Q: The target is a nonstructural protein from Microvirus sp.: MKKLYAIIDTASTLIIGGVHVFAHDAAAIRFFGDLVGDPQTMMGRHPNDHNLLALASLDEETGELLTDGCPSVVVTGAALKASQQQAQEQAERSNG

The starting nanobody, numbered sequentially along its chain, is: EVQLVESGGGLVQAGGSLRLSCVASGITLGDGFLAWYRQPPGNERDWVATIVDDSLSYADSVKGRFTVSRDNAKNTLYLQMNSLEPEDTATYYCWDYNFDIWGQGTLVTVSS

Predicted starting complex, target first:
């Protein structure tokens, strides 16, 4: 059983970059966090405008998509960016 | 020096509860991106729970039984584990994503 995720642009309500399949939320959050931390991506330049959604579960044996409701926000780009900025500020103080 | 130190592990009977602590030094946990993982004896390290700011995620195997919380005044991450089962036996680790550091772990043994 895998889970399907997408990154949504909250201003346009459009999914960006397609659908991603991960084993669980932790893998998807790490993937999204790496994008938020990359200034060459839309998520990195505009973290407040992007959220990670969980869409469905995928039964890998049958190919069936299973949902138990509407897509849900797993984590916001704003929260990930704030955590990254905090860590960067601490690292700079340690070097200063 | 940056360190994470877990504590609170021990031997507990099935159905019991434990609270694990992860104390950070050299960094402030804040609204950070933190996680709990566990490694059962002879097995791979498995994800347990993640917290980013106020957003929480749990592995299916622990949902409803385990709760992550953070006390920033004490610079400590907690894992409250209830309704423990023998399958929860593992060394539990906390992890900070942004610094990519792990604690040394605390052993939890759940006897039947």
């Amino acid at each position: 059983m895998k889970k399907l995720y997408a990154i949504i642009d909250t201003a346009s309500t459009l999914i960006i970059g397609g659908v991603h399949v991960f084993a669980h939320d932790a893998a998807a959050i790490r993937f999204f966090g790496d994008l938020v931390g990359d200034p060459q991506t839309m998520m990195g330049r505009h973290p407040n405008d992007h959220n990670l959604l969980a869409l469905a579960s995928l039964d890998e044996e049958t190919g069936e998509l299973l949902t138990d409701g509407c897509p849900s926000v797993v984590v916001t780009g704003a929260a990930l960016k704030a955590s990254q900025q905090q860590a960067q500020e601490q690292a700079e103080r340690s070097n200063g | 020096e940056v360190q994470l130190v877990e504590s609170g592990g021990g031997l507990v009977q099935a159905g019991g509860s434990l609270r694990l602590s992860c104390v950070a030094s050299g960094i402030t946990l804040g609204d950070g991106f933190l996680a709990w993982y566990r490694q059962p004896p002879g097995n791979e390290r498995d994800w347990v729970a993640t917290i980013v700011d106020d957003s929480l995620s749990y592995a299916d195997s622990v949902k409803g039984r385990f709760t992550v919380s953070r006390d920033n005044a004490k610079n400590t991450l907690y894992l409250q584990m209830n309704s423990l089962e023998p399958e929860d036996t593992a060394t539990y680790y906390c992890w900070d994503y942004n610094f990519d550091i792990w604690g040394q772990g605390t052993l939890v043994t759940v006897s039947s």

A: All structures and binding effects discussed here are computed, not measured.

Q: What does G32→V do? This CDR1 glycine only grazes the target's S83 and Q86.

A: Predicted affinity falls sharply, and no reliable pose emerges. There is probably too little room beside the target helix for a branched side chain.

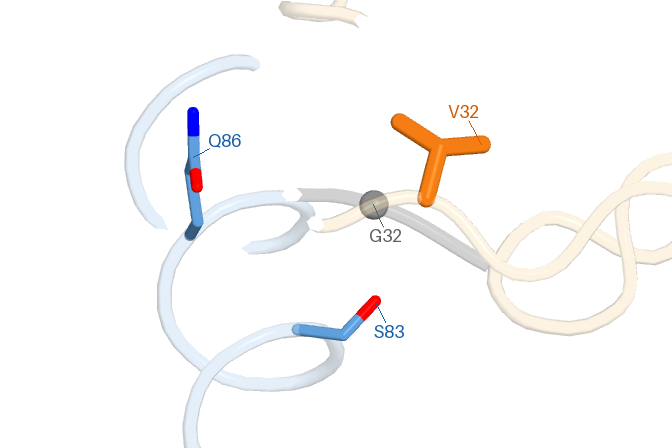
G32→V near target S83 and Q86, with the old side chain gray, the new one orange and target residues blue. Dashes in these pictures mark polar contacts in a single prediction; the description keeps to bonds found in a majority of the models.

Q: In CDR2, D53 rests against the target's A79. What about D53→V?

A: The modelled interaction gets stronger, and this candidate becomes the reference. Valine keeps the same contact, and likely suits alanine's methyl group better than a charged carboxylate does.

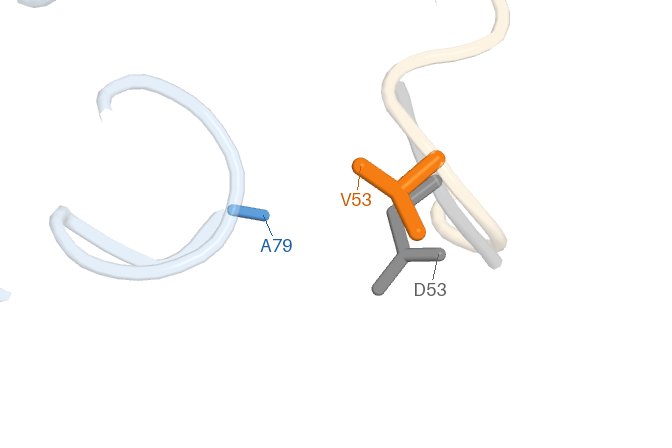
D53→V beside target A79.

Q: T28, in CDR1, hydrogen-bonds through its backbone to the target's Q86 and Q90. How does T28→E fare?

A: Predicted affinity holds level, so threonine stays. The backbone bond to Q90 survives and the one to Q86 drops out, while the new side chain adds no contact.

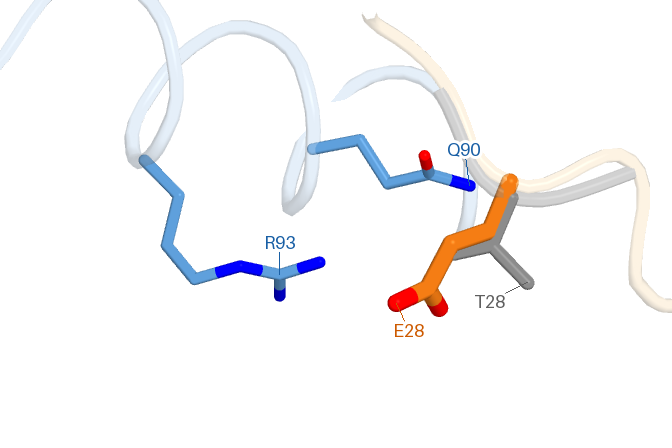
T28→E with target Q90 and R93.

Q: What happens with V52→Y? This CDR2 valine sits against the target's V75, A79 and L80.

A: The candidate comes out far behind in the prediction, without a dependable pose. Valine seems to fit this hydrophobic patch closely, and a large ring with a polar tip probably cannot.

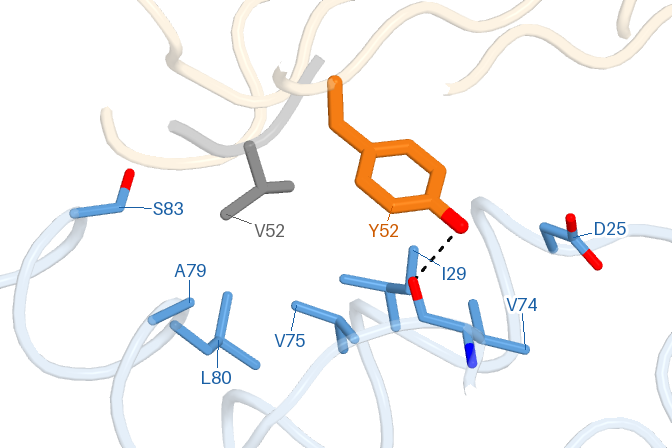
V52→Y among target D25, I29, V74, V75, A79, L80 and S83.

Q: And T50→H, where the CDR2 threonine brushes the target's A26 and I29?

A: Predicted affinity is much lower, and the complex is no longer placed with confidence. Light contact need not mean spare room: the imidazole may be too bulky or polar for this spot.

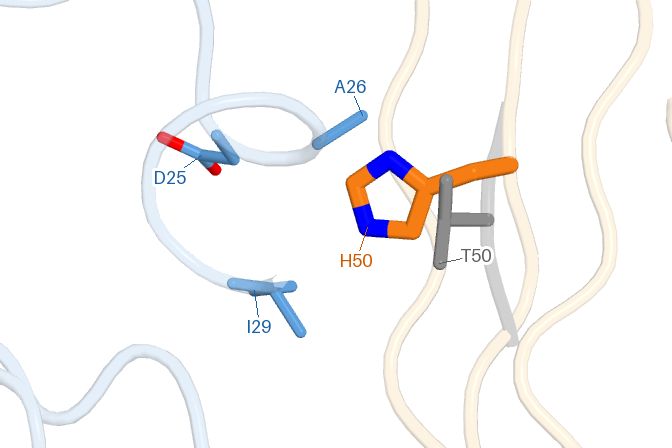
T50→H near target D25, A26 and I29.

Q: Back at G32, lightly touching the target's S83 and Q86, what does G32→A give?

A: There is little change in predicted affinity, and glycine is kept. Alanine grazes the same residues, and the binder's D31 now packs against Q86. A methyl group apparently fits where valine does not.

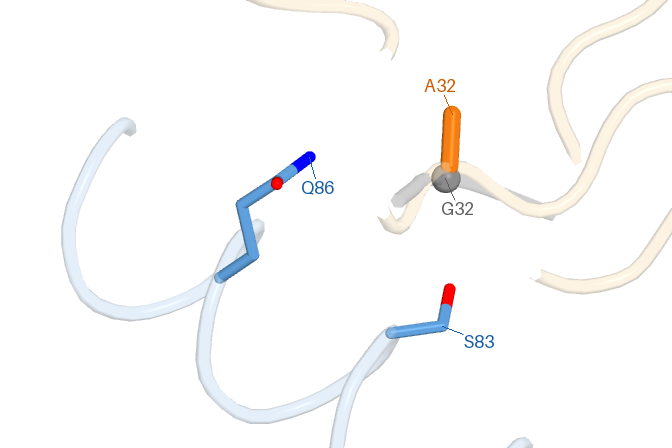
G32→A beside target S83 and Q86.

Q: S57 in CDR2 lies against the target's D25. What follows from S57→D?

A: The modelled interaction gets far weaker, with no trustworthy pose. Repulsion between the new carboxylate and D25 is the likely cause.

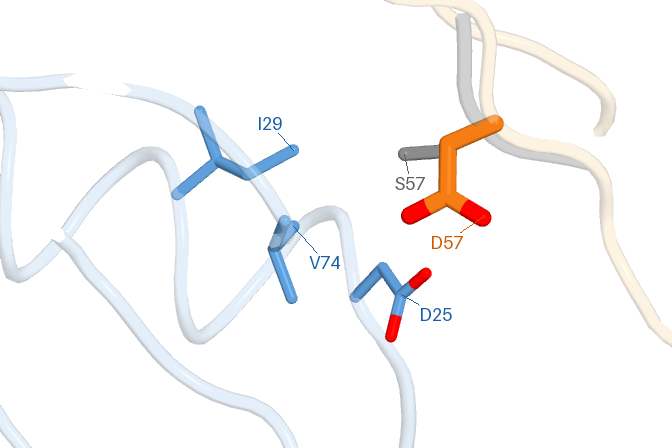
S57→D laid onto the reference's pose, with target D25, I29 and V74.

Q: The CDR1 ring of F33 contacts the target's I29 and L80. What about F33→D?

A: Predicted affinity falls steeply, and the binding pose becomes uncertain. Aspartate presumably gives up the hydrophobic packing and puts a charge among nonpolar side chains.

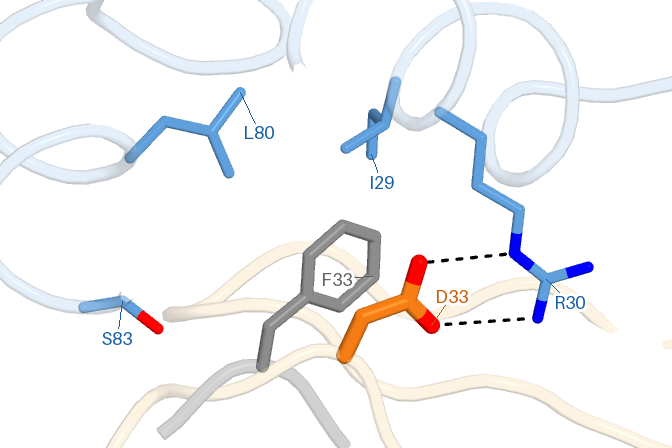
F33→D with target I29, R30, L80 and S83.

Q: How does S57→N compare, again replacing the serine next to the target's D25?

A: It comes out about even in the prediction and is not carried forward. Asparagine packs against the target's I29 and hydrogen-bonds to the backbone of V74. The binder's S55 also bonds to that backbone, and its W95 meets the target's R30. Since asparagine resembles aspartate in size, charge looks like the earlier problem.

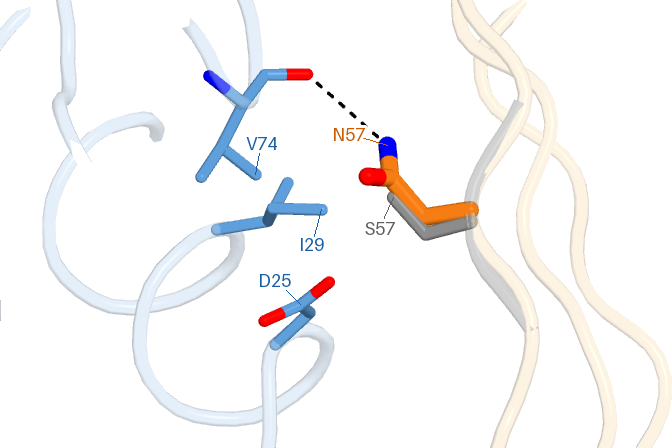
S57→N near target D25, I29 and V74.

Q: What of D31→N/S57→T? D31, in CDR1, makes a backbone hydrogen bond to the target's Q86, and S57 touches its D25.

A: Predicted affinity is essentially unchanged, so neither mutation is kept. N31 packs against Q86 in place of the backbone bond, while T57 keeps the D25 contact and adds a hydrogen bond to it. Both may be tolerated, or their effects may cancel.

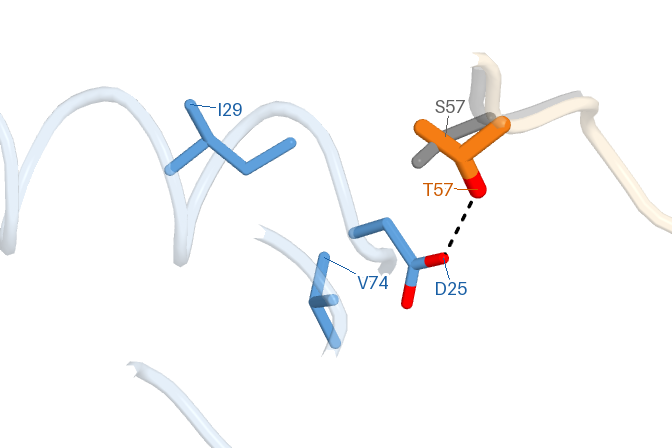
S57→T with target D25, I29 and V74.

Q: And G32→N, at the glycine skimming the target's S83 and Q86?

A: The modelled interaction gets much weaker. N32 hydrogen-bonds to Q86, and the backbones of the binder's D31 and F33 bond to S83. However, the binder loses T28's bond to Q86, F33's packing against L80 and N98's bond to the S83 backbone. Anything larger than alanine seems to disturb the surrounding fit.

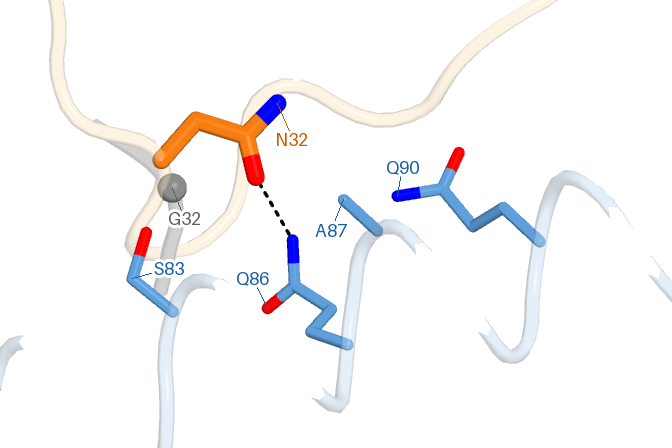
G32→N among target S83, Q86, A87 and Q90.

Q: What does T28→E/S55→Q do? T28's backbone bonds to the target's Q86 and Q90, and S55, in CDR2, barely reaches its V74 and V75.

A: Predicted affinity rises, and both mutations enter the reference. E28 keeps the backbone bonds. Q55 packs against the target's V75 and T76 and hydrogen-bonds to both the backbone and side chain of T76. Because T28→E alone made no difference, glutamine's longer reach to this strand probably explains the gain, though a joint effect is possible.

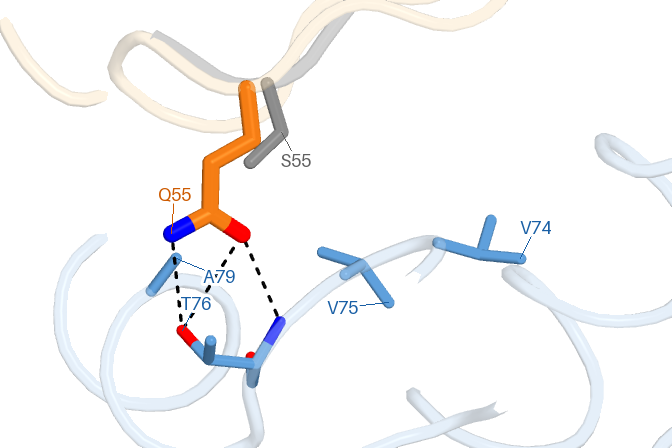
S55→Q with target V74, V75, T76 and A79.

Q: G30 in CDR1 makes only faint contact with the target's Q86. What about G30→H?

A: This candidate comes out ahead in the prediction and is the new reference. H30 packs against Q86 and hydrogen-bonds to it through backbone and side chain. The binder's E28 now packs against the target's Q90 and forms a salt bridge with R93. The binder's D31 trades its Q86 bond for packing, and its Y97 loses a bond to the target's D34 backbone. The closer hold on the helix likely outweighs those losses.

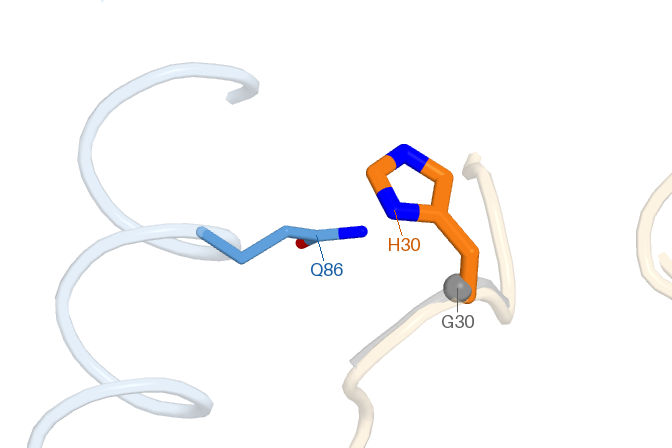
G30→H beside target Q86.

Q: What happens with V52→T, at the valine nestled against the target's V75, A79 and L80?

A: Predicted affinity is far lower, and no convincing pose remains. Threonine has nearly valine's shape, with a hydroxyl replacing a methyl, so this site appears to need nonpolar character as well as the right size.

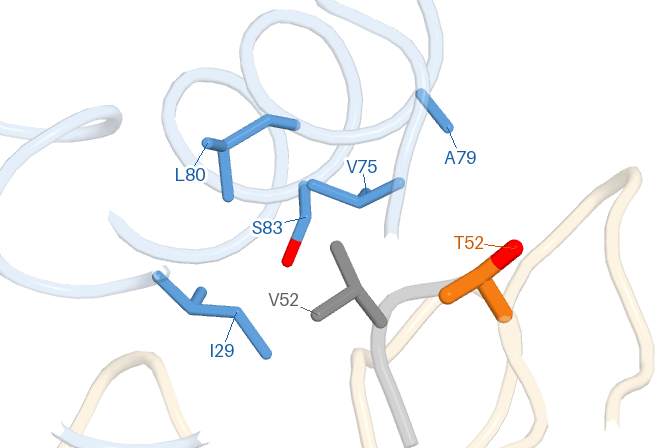
V52→T among target I29, V75, A79, L80 and S83.

Q: Q55 packs against the target's V75 and T76 and hydrogen-bonds to T76. How does Q55→E fare?

A: The modelled interaction stays about as strong, and glutamine remains. Glutamate keeps the T76 bonds and packs against T76 and A79. Reach and hydrogen bonding seem to matter more here than charge.

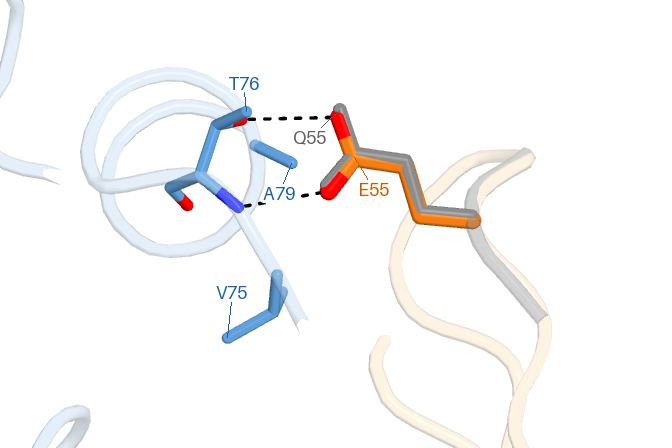
Q55→E with target V75, T76 and A79.

Q: And F33→L, replacing the ring that lies against the target's I29 and L80?

A: Predicted affinity falls, though less than with aspartate. Leucine keeps the I29 contact but loses L80, suggesting that a hydrophobic side chain also needs the ring's span to cover both.

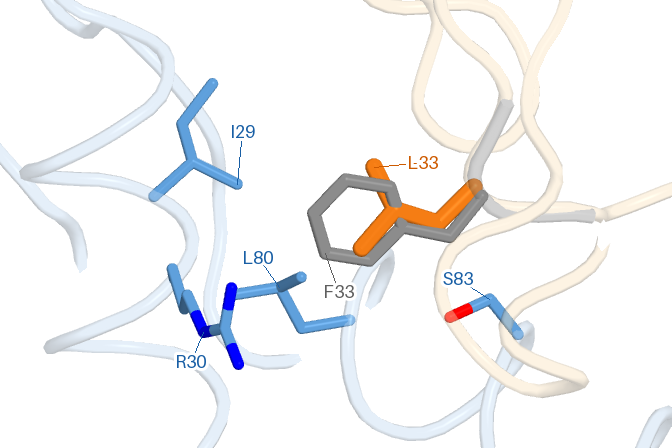
F33→L near target I29, R30, L80 and S83.

Q: In CDR3, F99 leans on the target's A87 and Q90. What does F99→P give?

A: It comes out behind in the prediction. Proline makes no lasting target contact. The binder also loses E28's packing against Q90, Y97's against R30 and N98's bond to the S83 backbone. Removing the ring and constraining the backbone may together unsettle the loop.

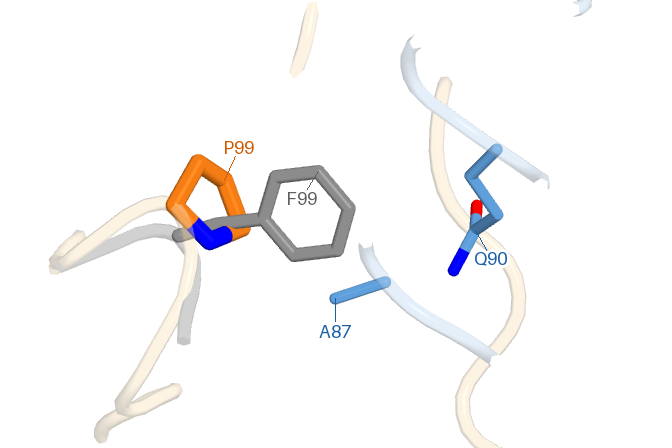
F99→P with target A87 and Q90.

Q: Which design is best overall?

A: The one carrying T28→E/G30→H/D53→V/S55→Q. Its predicted affinity is far higher than that of the start, and its interface is modelled with confidence.

Its sequence is: EVQLVESGGGLVQAGGSLRLSCVASGIELHDGFLAWYRQPPGNERDWVATIVVDQLSYADSVKGRFTVSRDNAKNTLYLQMNSLEPEDTATYYCWDYNFDIWGQGTLVTVSS

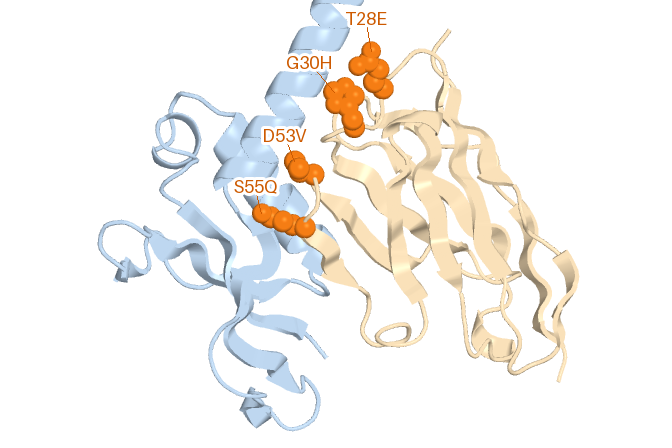
The whole final complex, with the target pale blue, the binder pale orange and side chains that differ from the start as orange spheres.

Q: What does this target want from a binder?

A: The predictions favor a closely fitted hydrophobic center: binder F33 spanning the target's I29 and L80, V52 against V75, A79 and L80, and V53 on A79. Around it, they favor polar side chains long enough to reach a partner, with glutamine or glutamate at 55 for the target's T76 and histidine at 30 for its Q86. Binder E28 can pair with R93, though it brings no predicted gain alone.

In CDR3, the ring of F99 is worth keeping against the target's A87 and Q90. The binder's Y97 and N98 hydrogen-bond to D34 and S83 respectively, and its framework W47 covers H24, D25 and A26, but no candidate tests these positions.

Binder position 32 is best left as glycine or alanine, and 57 as a small, neutral polar residue. The predictions disfavor aspartate at 57 beside the target's D25, histidine at 50, a bulky or polar residue at 52, loss of the ring at 33, and proline at 99.